Q: How does a nanobody grip a mostly helical site where leucine, phenylalanine and methionine lie among lysines and arginines? It has to cover the greasy surface without stranding those charges. The target is a DUF3861 domain-containing protein from Crenobacter luteus.

Target sequence: MQGHQYRITVAPLGADGLPHGEALAFDAPCHDDMLAVAARLKTAALFDDDTTTRLAVGLKLFGEVLIEQRAHPLFAPLAGGAFADFMRGLKTAARTASND

Starting nanobody: QVQLVESGGGLVQAGGSLRLSCAASRSDLIIDTMGWYRQAPGKQRELVADILYSGITDYADSVKGRFTIARDNAKNTAYLQMNSLKPEDTAVYYCNADPLTLFSGPLWGQGTQVTVSS

Here is the predicted structure of the unmutated complex.
Amino acid sequence: MQGHQYRITVAPLGADGLPHGEALAFDAPCHDDMLAVAARLKTAALFDDDTTTRLAVGLKLFGEVLIEQRAHPLFAPLAGGAFADFMRGLKTAARTASND
Amino acid sequence: QVQLVESGGGLVQAGGSLRLSCAASRSDLIIDTMGWYRQAPGKQRELVADILYSGITDYADSVKGRFTIARDNAKNTAYLQMNSLKPEDTAVYYCNADPLTLFSGPLWGQGTQVTVSS
């Protein structure tokens, strides 16, 4: 695979907002520059920055799994169904907002 | 990052057949929609046929029953079988693809001339 590689860390936070407990860490490939995707999606201003950041990262992580496993019976219907519909809608909304 | 490689086309007599192919340069991603538009001299570009990753197809009324679109998802390649060609099918045919990515726009091929002689 050609593209980008990221290390993702999910670090639980305590009530004081500081890391608490053991983190989950893993490496994730991505066809896109995930940081640039998040930044560009924020300029479309469809949602607030925190929501947009979670959306961008979540979409890229899930989307890469979907691409890798697209023949698997659990994922095959999504590639041509609801996930594709969602991505198409999001692309349209983001392009319309950015072009204005 | 993703390019479309077109092939097929040419000159054919009316009633003949041609097969166009369009392959994305990468097979490790999903192309949601693939299809063809055509543009005849002096006319606007119009949809001929498209096919979703799911296999759902759509055809222009003028080609229904004569053209068949198909795709090989493993190769990200689409094929347009054009049967019973008529002189009014003469046009430049453009492959179009929309990758399932957030900020890649639709991709267009360079176009393939199809000429149907009487």
């Amino acid at each position: 695979m050609q593209g980008h590689q990221y290390r993702i860390t999910v670090a639980p936070l305590g009530a004081d907002g500081l890391p608490h407990g053991e983190a989950l860490a893993f490496d994730a490939p991505c066809h896109d520059d995930m940081l640039a995707v998040a930044a560009r999606l924020k300029t479309a201003a469809l949602f607030d920055d925190d929501t947009t950041t979670r959306l961008a990262v979540g979409l890229k992580l899930f989307g890469e799994v979907l691409i890798e496993q697209r023949a698997h019976p659990l994922f095959a219907p999504l590639a041509g169904g609801a996930f594709a519909d969602f991505m198409r809608g999001l692309k349209t909304a983001a392009r319309t907002a950015s072009n204005d | 990052q993703v390019q479309l490689v077109e092939s097929g086309g040419g000159l054919v007599q009316a009633g003949g057949s041609l097969r166009l192919s369009c392959a994305a340069s990468r097979s490790d991603l999903i192309i949601d929609t693939m299809g063809w538009y055509r543009q005849a001299p002096g006319k606007q570009r119009e949809l001929v046929a498209d096919i979703l990753y799911s296999g759902i197809t759509d055809y222009a009324d003028s080609v229904k029953g004569r053209f068949t679109i198909a795709r090989d998802n493993a190769k990200n390649t689409a094929y347009l079988q054009m049967n019973s060609l008529k002189p009014e099918d003469t046009a430049v045919y453009y492959c179009n693809a929309d990758p399932l990515t957030l900020f890649s726009g639709p991709l267009w091929g360079q176009g393939t001339q199809v000429t149907v002689s009487s």

A: All structures and binding effects here are computed from a model of the interface, not measured. Numbering runs sequentially along each chain, without an antibody scheme. The starting nanobody is the current lead, although it has no reliable placement on the target.

Q: What happens with binder substitutions Asp32Gly in CDR1 and Thr101Lys in CDR3?

A: The pair is predicted to be harmful. It makes the loops more positive, but with no dependable pose, contacts cannot explain the result.

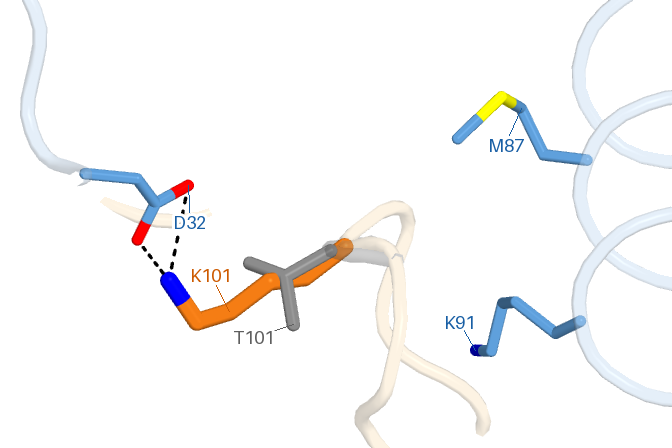
Thr101Lys is shown with the old side chain gray, the new one orange, and target Asp32, Met87 and Lys91 blue. These views use one predicted model apiece and draw its polar contacts as dashes; only those that persist from model to model count as bonds in the text.

Q: And Tyr53Trp in CDR2 with Phe103Asp in CDR3?

A: This is also predicted to be harmful. One aromatic grows and another becomes an acid, while the placement stays uncertain.

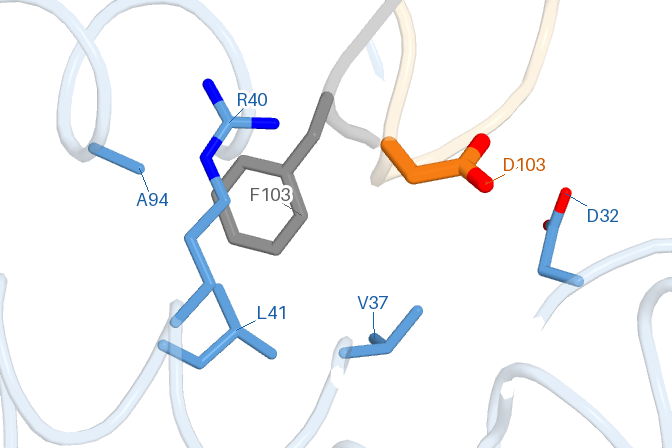
Phe103Asp appears with target Asp32, Val37, Arg40 and Leu41.

Q: What about Tyr53Arg with Asp98Glu in CDR3?

A: The prediction is harmful. A ring gives way to a positive charge and an acid lengthens, but neither can be blamed individually.

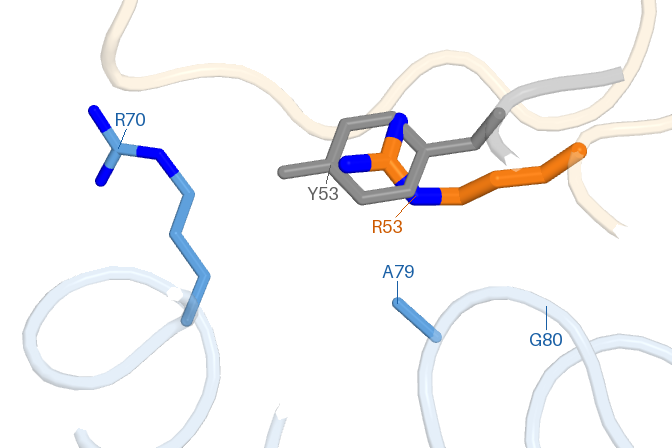
Tyr53Arg appears with target Arg70, Ala79 and Gly80.

Q: How does Ser54Asn in CDR2 fare?

A: It is predicted to be harmless. This modest polar exchange leaves the pose unresolved and is not kept.

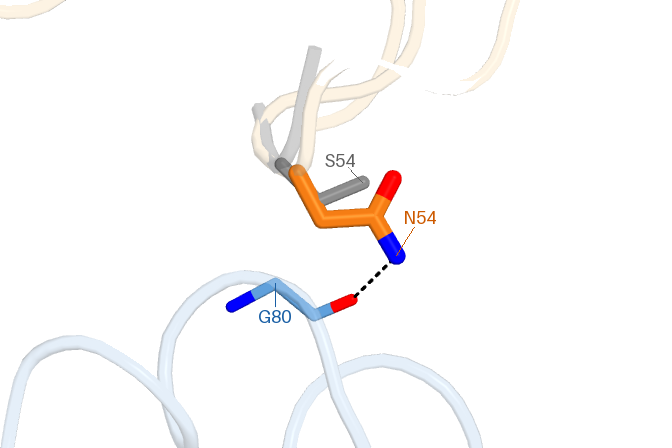
Ser54Asn is drawn with target Gly80.

Q: And Pro106Glu in CDR3?

A: Its predicted effect is neutral. Trading a rigid ring for a flexible acid settles no pose, and the current lead stands.

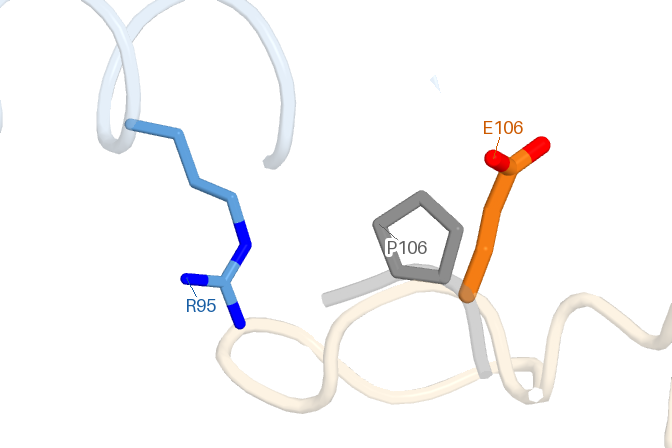
Pro106Glu is drawn with target Arg95.

Q: What does Ser104Glu do in that loop?

A: It too is predicted to be harmless. Glu104 shows a backbone hydrogen bond to target Lys91, where the serine could not be placed, but this brings no advantage and is not kept.

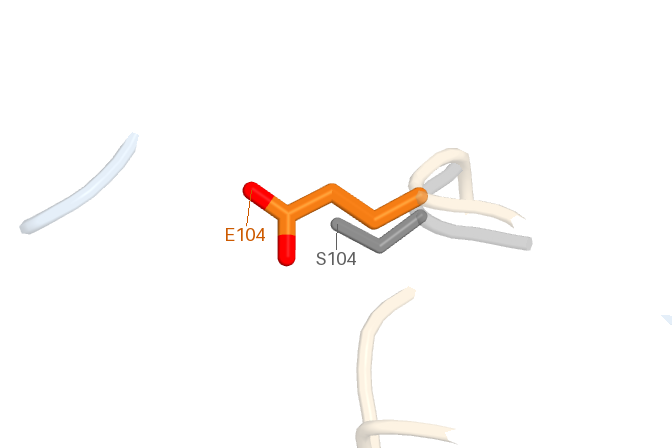
Ser104Glu is shown with no target residue near enough to draw.

Q: What about Phe103Ser with Pro106Leu?

A: Together they are predicted to be harmful. CDR3 loses both an aromatic ring and a backbone constraint, with no trustworthy contacts to show which matters.

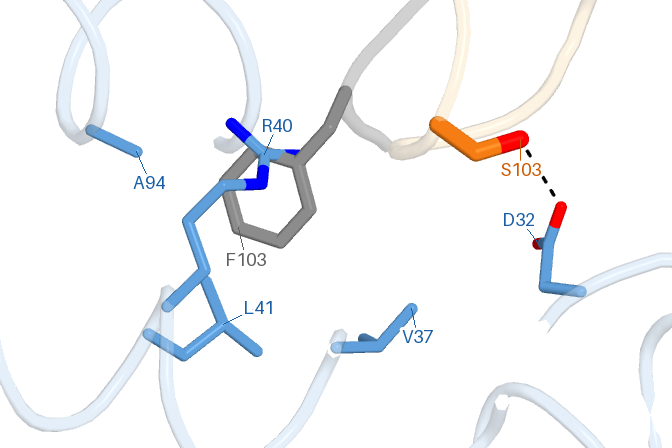
Phe103Ser appears with target Asp32, Val37, Arg40 and Leu41.

Q: And Leu100Lys alone, in CDR3?

A: That is predicted to be harmful. The position may prefer a nonpolar side chain to a charge, though no firm pose supports the inference.

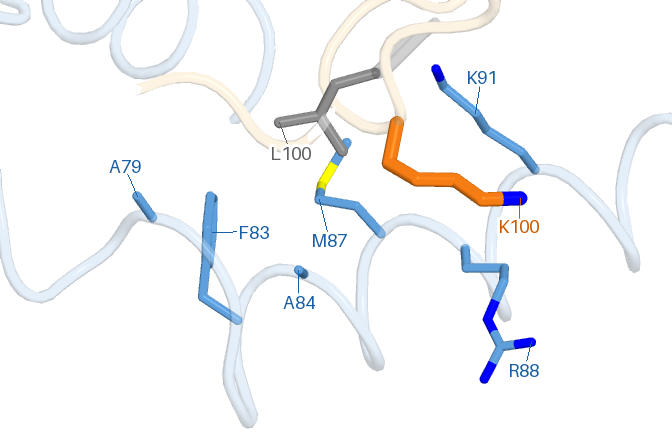
Leu100Lys is shown with target Phe83, Ala84, Met87 and Lys91.

Q: How about Asp32Gln with Leu100Thr?

A: Again the prediction is harmful. The binder loses an acid and some hydrophobic bulk, and it still lacks a clear placement.

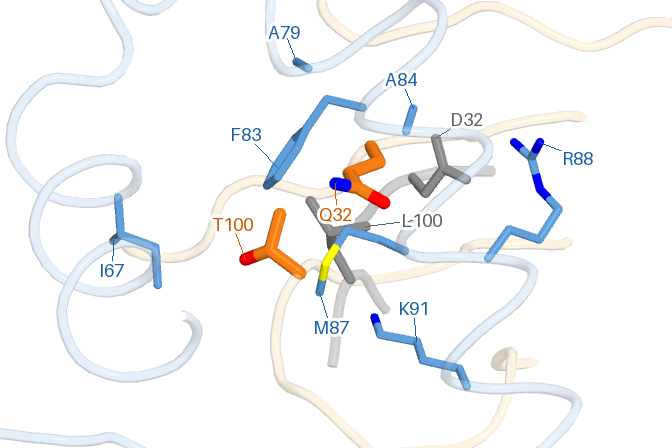
Leu100Thr and Asp32Gln appear with target Phe83, Met87, Arg88 and Lys91.

Q: What follows from Arg26Ser in CDR1 with Phe103Val?

A: This variant is predicted to be harmful. Contacts offer no explanation. Aspartate, serine and valine might all be too short at position 103, but each comes with another substitution.

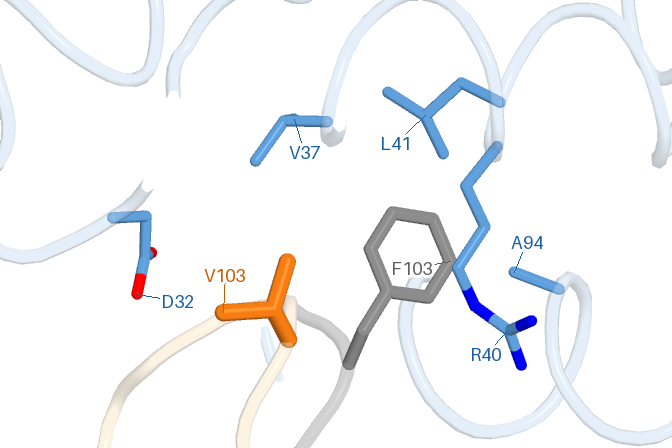
Phe103Val is drawn with target Asp32, Val37, Arg40 and Leu41.

Q: And Thr101Val with Gly105Ala, both in CDR3?

A: They are predicted to be harmless. Making the loop a little greasier leaves the pose undefined, and the starting sequence remains the current lead.

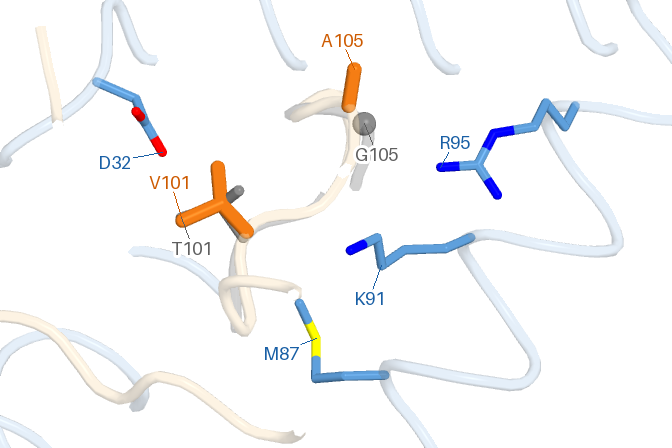
Thr101Val and Gly105Ala appear with target Asp32, Met87, Lys91 and Arg95.

Q: What about Leu100Met with Leu102Arg, also in CDR3?

A: The pair is predicted to be very helpful and becomes the current lead. A defined pose emerges, with Met100 nestled against target Leu66, Phe83, Ala84 and Met87. Both Met100 and Arg102 form backbone hydrogen bonds with target Lys91.

Methionine is nonpolar, unbranched and flexible, so it may fit this patch better than branched leucine, charged lysine or short threonine. Arg102 shows no salt bridge and may simply tolerate water better than leucine. Neither substitution appears alone, so the credit belongs to the pair.

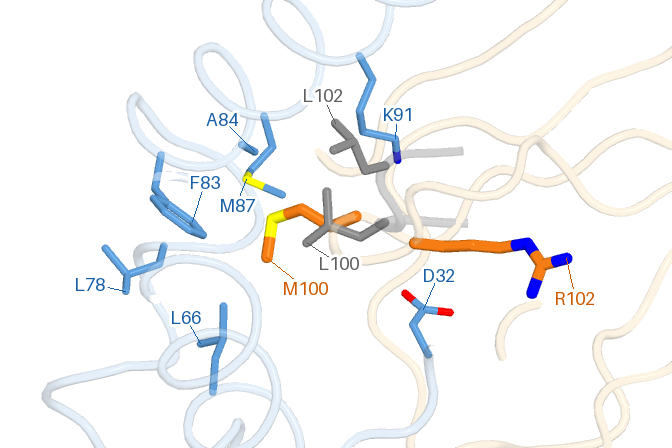
Leu100Met and Leu102Arg are shown with target Leu66, Phe83, Ala84, Met87 and Lys91.

Q: On that background, what do Asp28Asn and Leu29Gln in CDR1 do?

A: They are predicted to be helpful, and both carry forward. Asn28 retains the aspartate's backbone hydrogen bond to target Arg70. Gln29 rests against target Ile67, whereas Leu29 has no lasting contact. Elsewhere, binder Ser104 gains a hydrogen bond to target Asp32.

Glutamine may suit a partly exposed position, offering methylene groups for packing and an amide for water, but its contribution is not isolated.

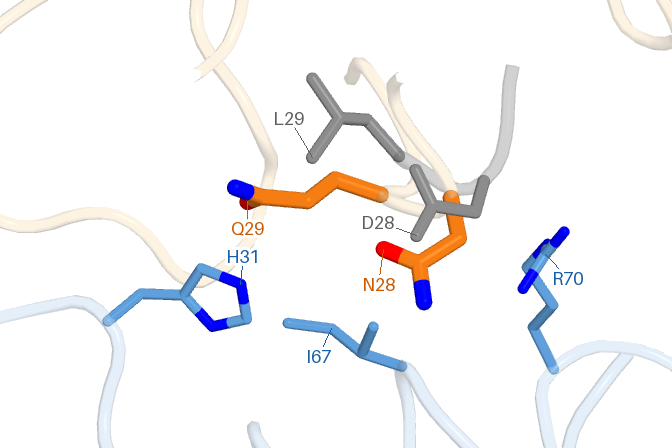
Asp28Asn and Leu29Gln appear with target His31, Ile67 and Arg70.

Q: And Ile30Thr with Asp32Ser, in the same binder loop?

A: These are predicted to be very harmful and are discarded. In the current lead, Ile30 lies against target Leu66, Arg70 and Ala79, while binder Asp32 forms a salt bridge with target Arg88. The variant no longer has a reliable pose. Losing hydrophobic bulk and a charge pair together is a plausible cause, though their shares are unknown.

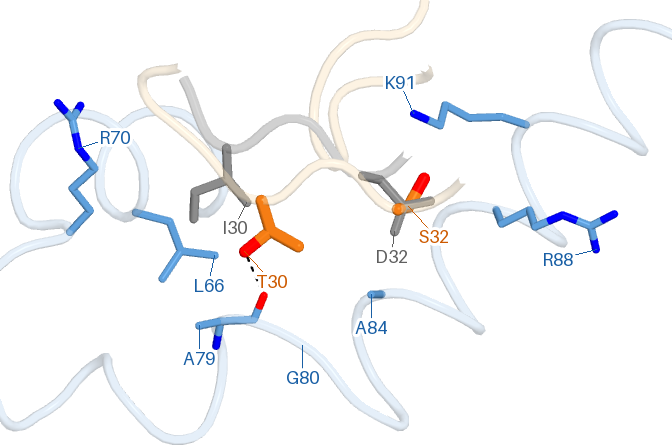
Ile30Thr and Asp32Ser are drawn with target Leu66, Arg70, Ala79 and Arg88.

Q: How does Phe103Leu fare?

A: It is predicted to be helpful and joins the current lead. Leu103 preserves the backbone hydrogen bonds to target Asp32 and Arg40, along with packing against target Val37, Leu59, Lys60, Met87 and Lys91. It gives up the ring's contacts with target Leu41 and Leu90. Meanwhile, binder Asn28 gains packing against target Arg70, as does binder Asp98 against target Lys91, and Met100 loses touch with target Met87.

Leucine may let the surrounding loops settle better while still reaching farther than valine. A side chain that touches more residues does not necessarily fit better.

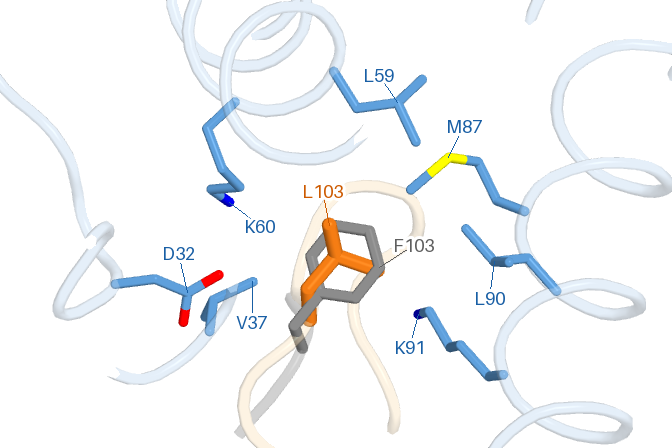
Phe103Leu is shown with target Val37, Leu59, Lys60, Met87, Leu90 and Lys91.

Q: What about Asn28Asp with Leu103Phe?

A: This double reversion is predicted to be harmful, so the current lead stays. Asp28 keeps the backbone hydrogen bond to target Arg70 but loses the packing there. Phe103 regains target Leu90, and Met100 regains target Met87. Binder Gln29 exchanges its contact with target Ile67 for a hydrogen bond to target His31, and binder Asp98 stops packing against target Lys91.

That agrees with a preference for leucine at 103, although the effect of position 28 cannot be separated.

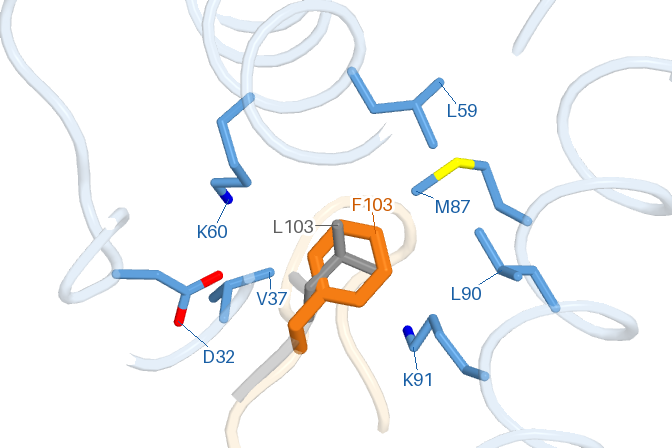
Leu103Phe appears with target Val37, Leu59, Lys60, Met87, Leu90 and Lys91.

Q: Which design comes out best overall?

A: The one carrying Asp28Asn, Leu29Gln, Leu100Met, Leu102Arg and Phe103Leu. It is predicted to be far better than the start, with a confidently modelled interface.

Its sequence: QVQLVESGGGLVQAGGSLRLSCAASRSNQIIDTMGWYRQAPGKQRELVADILYSGITDYADSVKGRFTIARDNAKNTAYLQMNSLKPEDTAVYYCNADPMTRLSGPLWGQGTQVTVSS

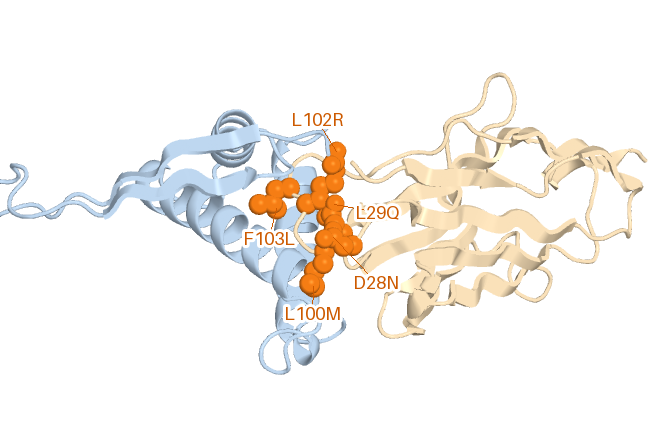
The whole complex shows the target in pale blue and the binder in pale orange, with side chains that differ from the start as orange spheres.

Q: So what does this target want from a binder?

A: The predictions favor well-fitted nonpolar side chains in CDR3: flexible Met100 against target Leu66, Ala79, Phe83 and Ala84, and medium-sized Leu103 against target Val37, Leu59 and Met87. Backbone hydrogen bonds tie this loop to target Asp32, Arg40, Lys60 and Lys91, so its shape probably matters too.

Around that core, they favor acids facing positive charges, with binder Asp32 meeting target Arg88 and binder Asp98 meeting target Lys91. Binder Ile30 and Tyr53 cover target Ala79, while polar residues suit positions 28, 29 and 102, at least in combination.

They disfavor lysine at 100, a return to phenylalanine at 103, and especially replacing binder Ile30 and Asp32 together with small polar residues. Short or polar side chains at 100 and 103 also look unfavorable, though that evidence comes from paired substitutions.